# Binding the strands and loops of ElaA with a nanobody

The nanobody covers a patch of the Escherichia coli protein ElaA where several β-strands meet their neighboring loops. This surface mixes tyrosines and aliphatic side chains with many acidic residues and a few arginines.

Target sequence: MIEWQDLHHSELSVSQLYALLQLRCAVFVVEQNCPYQDIDGDDLTGDNRHILGWKNDELVAYARILKSDDDLEPVVIGRVIVSEALRGEKVGQQLMSKTLETCTHHWPDKPVYLGAQAHLQNFYQSFGFIPVTEVYEEDGIPHIGMAREVIQA

Starting nanobody: QWQLVESGGGLVQAGGSLRLSCTASGFKVGYFVIGWYRQTAGNEREWVAFIRRGGITKYADSVKGRFTISRDNAKNTVYLQMNSLKPEDTAVYYCATRLPRGDRLREYWGQGTPVTVSS

Modelled complex:
Amino acid sequence: MIEWQDLHHSELSVSQLYALLQLRCAVFVVEQNCPYQDIDGDDLTGDNRHILGWKNDELVAYARILKSDDDLEPVVIGRVIVSEALRGEKVGQQLMSKTLETCTHHWPDKPVYLGAQAHLQNFYQSFGFIPVTEVYEEDGIPHIGMAREVIQA
Amino acid sequence: QWQLVESGGGLVQAGGSLRLSCTASGFKVGYFVIGWYRQTAGNEREWVAFIRRGGITKYADSVKGRFTISRDNAKNTVYLQMNSLKPEDTAVYYCATRLPRGDRLREYWGQGTPVTVSS
């Protein structure tokens, strides 16, 4: 069973922060063979939140939620990870459900946006995201911008 | 790749009208906040109006009742109808938005369209 945590950035312990950064580095930099600055300065600011999924004391799922102080800015989900060993076990559906519950709880009147890898478009559409940009290349991988309207407004 | 292009600016007498257009490429305007801003020489850009999802609009007090922002999703275009123009409305007018690209919001601005209101 996955144990889920929904943490404001100020609630992260050093161990939790290290674990999520280690997982992001392993997936986005090493596994994807893409040198870029994954630690971008947005992890510990604003109202940003972190969704952590644990199995047997190992971090196996993660997402980052960005929200600035600007009332006109949307909520942005990024850094969505499910560990390689758990891909195809519906852990991604659980992660997205928990992440969207957090967005709805804290920002019920704000739209939610993400830049999806284009091959995952159908997955995000199952949560009510729709394409709102043309396909674009990011770090050598096709992406599409997707938005989700306020659901319980 | 993703662009905003303004048009419709020009010279007009006080009390006249102009309609500005902001046409987007690469993204659908109906899902984002699109704002109009204006700038006089030597000053910072001033917010004028925005339109957001659902067609919800807001205006700066200085233009309320005179300016109307609207959207045509089929043309991917946002308009600013400017009526009862005053010399104080003389400025370069810009449209702008913030969009997610990757997992970050990025700011996009048009090149601007100059408006001159003569007395």

All structures and effects on binding described here come from computation rather than measurement. Residues are numbered sequentially along each chain, without an antibody numbering scheme.

In the starting model, the binder's first antigen-binding loop, CDR1, runs along target residues Ile130 to Glu134. CDR2 touches target Leu72, Pro111 and Glu149, while CDR3 reaches target Glu73, Arg79, Tyr113 and Glu138. Each mutant is compared with the working design, meaning the best design so far.

## Contacts across the three loops

Arg101Glu, in CDR3, leaves predicted binding about the same and is not kept. The arginine rests against target Tyr136 and forms a salt bridge with target Glu138, which the glutamate only grazes. Binder Pro100 gains packing against target Thr133 and Tyr136, possibly offsetting the loss.

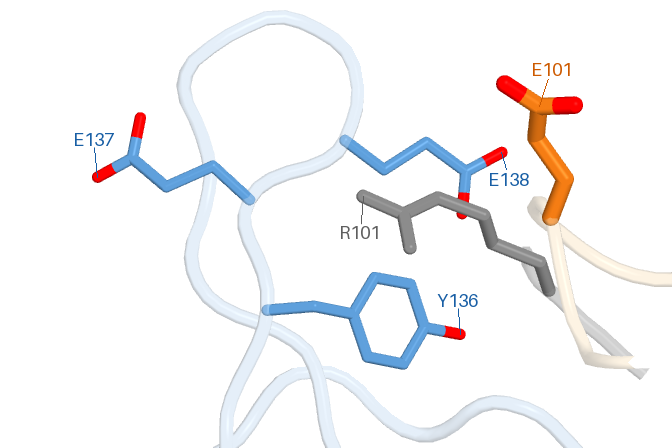
Arg101Glu, with the old side chain in gray, the new one in orange, and target Tyr136, Glu137 and Glu138 in blue. Throughout, dashed lines are the polar contacts of just the one model drawn; some don't hold up in repeat predictions, and the text doesn't count them.

With Gly26His, in CDR1, the modelled interface deteriorates, so glycine stays. Histidine preserves the backbone hydrogen bond to target Glu134 and adds side-chain bonding and packing there. However, binder Lys28 loses its packing against target Val132, and binder Arg53 its salt bridge with target Glu149. The larger residue may shift the loops, though the contacts do not establish a cause.

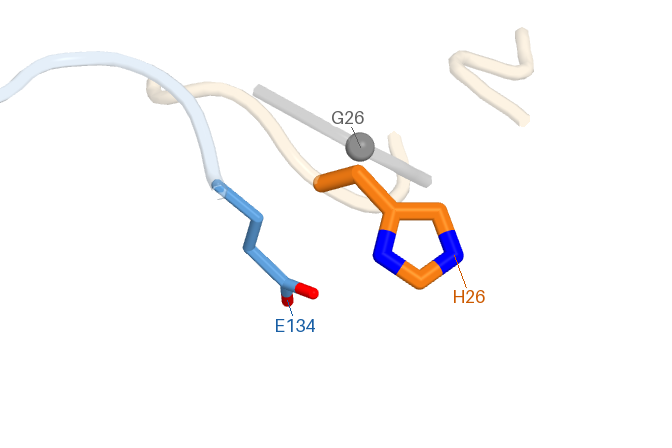
Gly26His beside target Glu134.

Phe50Tyr, in CDR2, is predicted to strengthen binding and enters the working design. Both rings lie against target Leu72, so the contacts do not explain the gain. One possibility is that the hydroxyl suits a partly exposed position while the ring preserves the hydrophobic contact.

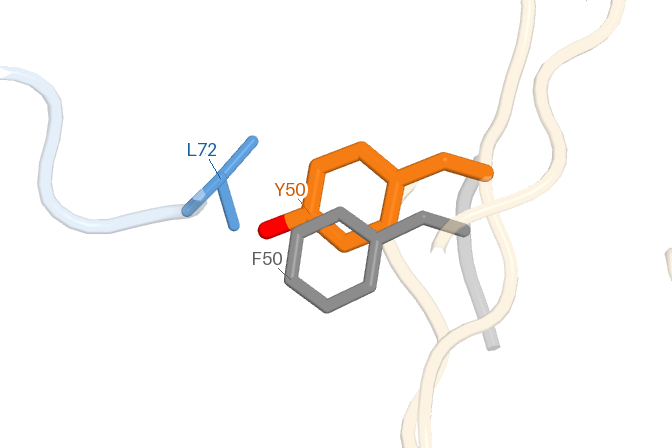
Phe50Tyr beside target Leu72.

The modelled interface improves slightly with Arg53Gln, also in CDR2, and the substitution is carried forward. Arginine's packing against target Pro111 and salt bridge with target Glu149 give way to a hydrogen bond with target Tyr113. Neighboring binder Arg52 gains a salt bridge with target Asp71, although it also approaches the like charge of target Lys110. The shorter, neutral amide may let the loop settle a little more favorably.

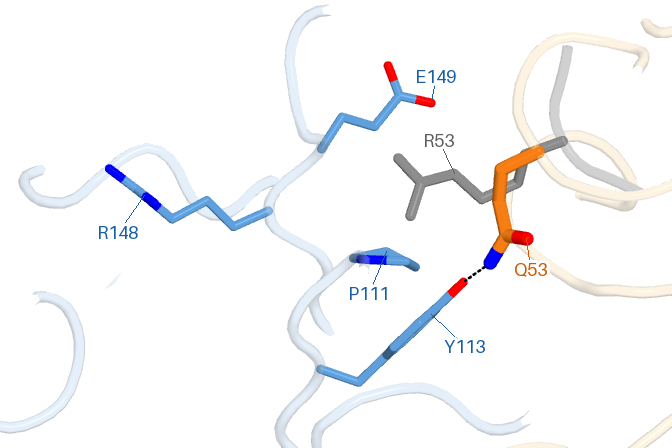
Arg53Gln with target Pro111, Tyr113, Arg148 and Glu149.

## CDR3 near target Glu138 and CDR1 near target Val132

In this updated background, Arg101Glu again makes little difference to predicted binding, and arginine remains. Glutamate gives up the contacts with target Tyr136, Glu137 and Glu138 and finds no stable partner. The backbone of binder Gly102 switches its hydrogen bond from target Tyr136 to Glu138, suggesting that the loop can adjust.

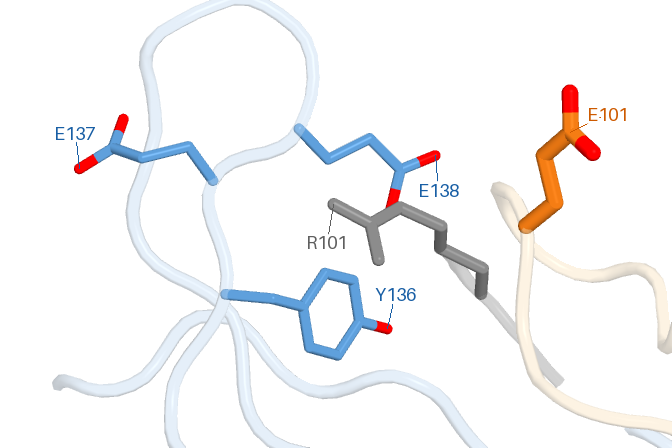
Arg101Glu with target Tyr136, Glu137 and Glu138.

Gly30Phe, in CDR1, is predicted to weaken binding and is dropped. Glycine has no lasting contact with the target, and the new ring merely brushes target Glu149. Meanwhile, binder Lys28 loses its hydrogen bond to the backbone of target Pro131 and its packing against Val132. The added bulk seems to disturb the loop while offering little in return.

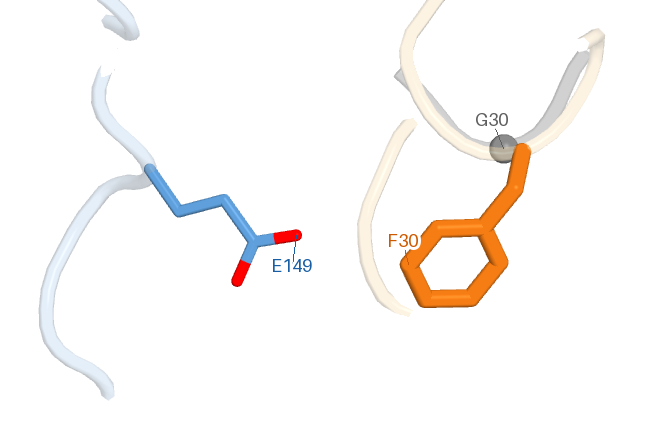
Gly30Phe near target Glu149.

Gly102Gln, in CDR3, improves the modelled interface and joins the working design. Glycine makes backbone hydrogen bonds with target Gly115 and Tyr136. Glutamine's backbone bonds instead to target Arg79 and Glu138, while the residue packs against Glu138 and its side chain hydrogen-bonds to target Asp139. A neutral amide plausibly suits this acidic patch because it donates hydrogen bonds without adding negative charge. Next door, binder Asp103 loses a salt bridge with target Arg64, but escapes the like charge of target Asp40 and bonds to the backbone of target Arg79.

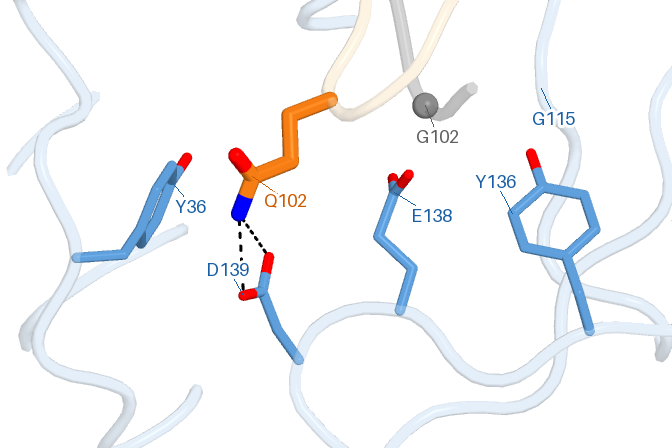
Gly102Gln among target Tyr36, Gly115, Tyr136, Glu138 and Asp139.

Predicted binding holds roughly steady with Lys28Thr, in CDR1, which is not adopted. Threonine loses lysine's packing against target Val132 but retains the hydrogen bond between their backbones. The main chain may therefore matter more here than the side chain.

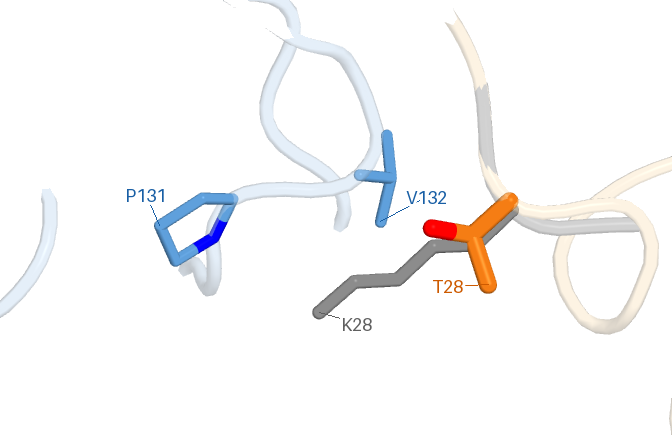
Lys28Thr beside target Pro131 and Val132.

Further along CDR1, Phe32Ile makes the modelled interface deteriorate, and phenylalanine is retained. The aromatic ring spans target Tyr113 and Val132, whereas isoleucine reaches only Tyr113. The shorter, branched side chain probably cannot bridge the two, and new hydrogen bonds from binder Tyr31 and Gln53 to target Tyr113 apparently do not compensate.

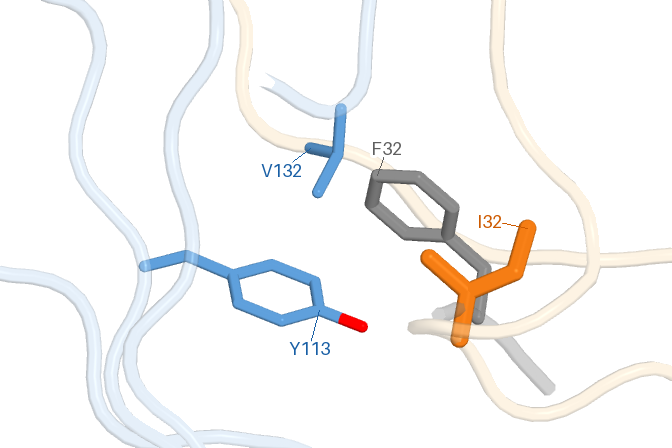
Phe32Ile with target Tyr113 and Val132.

## CDR3 and the surface around target Glu73 and Tyr113

With binder Gln102 now present, Arg101Glu is predicted to weaken binding slightly and is set aside. Packing against target Tyr136, a hydrogen bond to the backbone of target Glu137 and the salt bridge with target Glu138 all disappear. This time the glutamate sits close to the negative charge of Glu138, which may account for the small penalty.

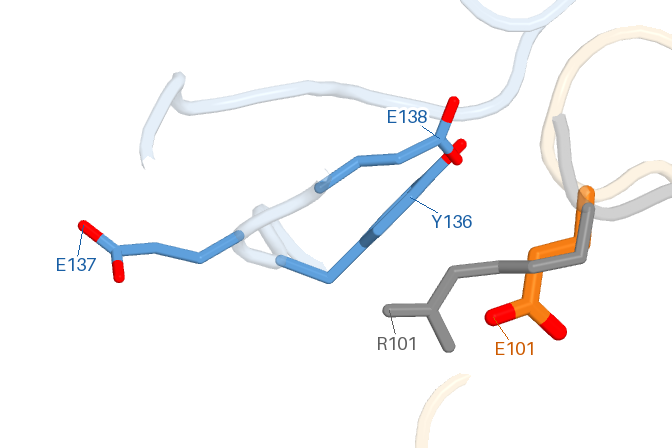
Arg101Glu alongside target Tyr136, Glu137 and Glu138.

The modelled interface deteriorates with Leu105Tyr, so leucine stays. Both side chains lie against target Glu73, Pro74 and Val76, and tyrosine adds a hydrogen bond to the backbone of Pro74. Elsewhere the loop's contacts shift: binder Asp103 regains its salt bridge with target Arg64, but binder Arg101 loses its packing against target Tyr136 and its salt bridge with Glu138. Accommodating the larger ring may cost more than the new bonds repay.

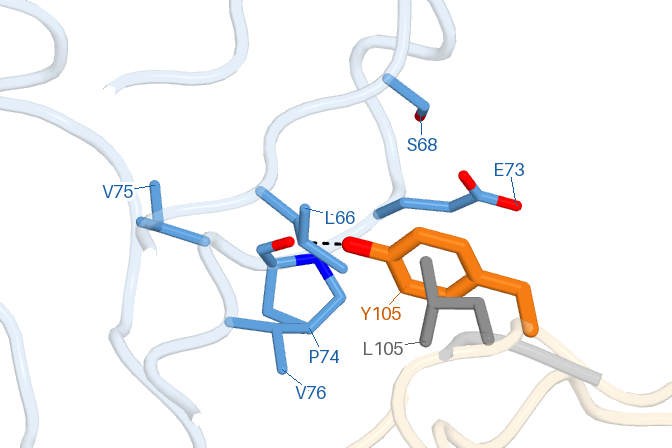
Leu105Tyr with target Leu66, Glu73, Pro74 and Val76.

Gln102Asp weakens predicted binding and is discarded. Aspartate keeps the backbone hydrogen bond to target Glu138 but loses glutamine's bonds to target Arg79 and Asp139. Its carboxylate lies near those of target Glu138 and Asp139, making repulsion a likely cause. This fits the view that the site favors a neutral hydrogen-bond donor.

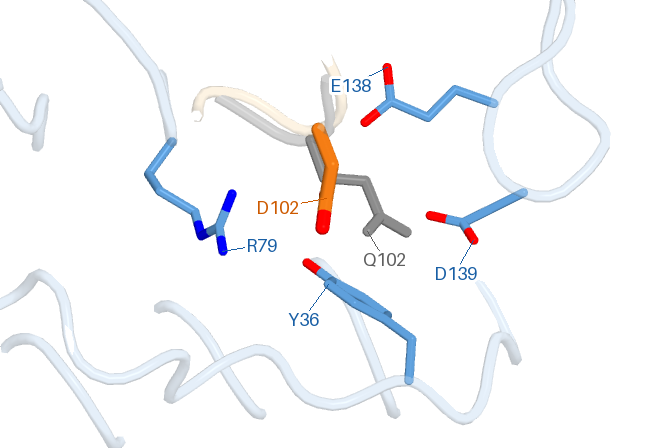
Gln102Asp among target Tyr36, Arg79, Glu138 and Asp139.

The combination Arg98Lys/Pro100Val/Arg101Glu is predicted to strengthen binding, and this mutant becomes the working design. Lysine preserves the packing and salt bridge with target Glu73, and valine, like proline, sits against target Val76 and Tyr113. Glutamate surrenders the contacts of binder Arg101 and only skims target Glu138. Binder Gln53 and the backbone of binder Tyr31 gain hydrogen bonds to target Tyr113, but these also appear in mutants that fare worse. Replacing proline might relax the loop, yet no single substitution can be credited.

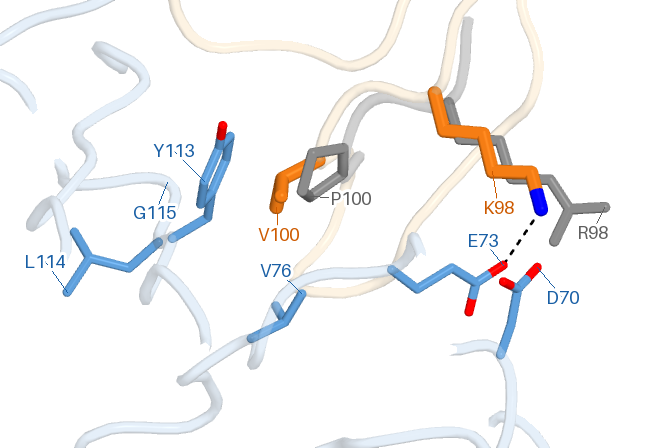
Pro100Val and Arg98Lys with target Asp70, Glu73, Val76 and Tyr113.

Phe27Ser/Phe32Leu/Arg104Tyr, spanning CDR1 and CDR3, is predicted to weaken binding greatly and is rejected. Beforehand, binder Phe27 rests on target Thr133, and binder Phe32 spans target Tyr113 and Val132. Binder Arg104 packs against target Asp40, bonds to its backbone and forms a salt bridge with target Asp42. The mutant cannot be placed reliably on the target, so its contacts are unknown. Removing aromatic packing and a complementary charge together may undermine both loops, but the individual effects cannot be separated.

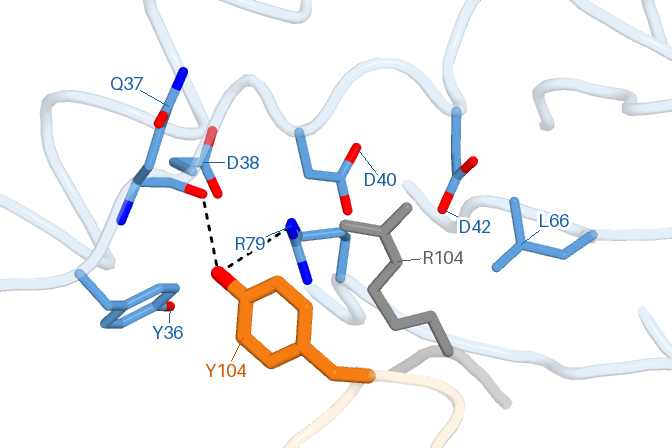
Arg104Tyr with target Tyr36, Asp40, Asp42 and Arg79.

## The interface as a whole

The best design overall carries Phe50Tyr/Arg53Gln/Arg98Lys/Pro100Val/Arg101Glu/Gly102Gln. Its interface is modelled with confidence, and its predicted binding is far better than that of the starting nanobody.

Final sequence: QWQLVESGGGLVQAGGSLRLSCTASGFKVGYFVIGWYRQTAGNEREWVAYIRQGGITKYADSVKGRFTISRDNAKNTVYLQMNSLKPEDTAVYYCATKLVEQDRLREYWGQGTPVTVSS

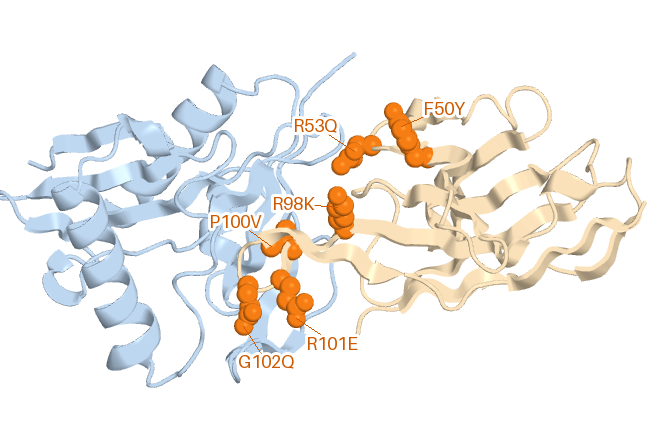
The final complex, with the target in pale blue, the binder in pale orange, and side chains that differ from the start as orange spheres.

In CDR1, the predictions favor backbone pairing from binder positions 26 and 28 to target Glu134 and Val132, supported by aromatic packing from binder Phe27, Tyr31 and Phe32. The evidence for a ring is clearest at position 32. In CDR2, they favor tyrosine at 50 against target Leu72 and, slightly, glutamine at 53 beside target Tyr113.

In CDR3, the clearest preference is a neutral amide at 102, facing target Glu138 and Asp139. The best model also places aliphatic side chains at 100 and 105 against target Val76. It pairs binder Lys98, Asp103 and Arg104 with target Glu73, Arg79 and Asp42, respectively, although none of these pairs is tested alone. The salt bridge from binder position 101 appears largely dispensable.

The predictions argue against bulky replacements for binder Gly26 and Gly30, a smaller aliphatic residue at 32, a negative charge at 102 and tyrosine at 105. They argue most strongly against removing the rings at 27 and 32 together with the positive charge at 104.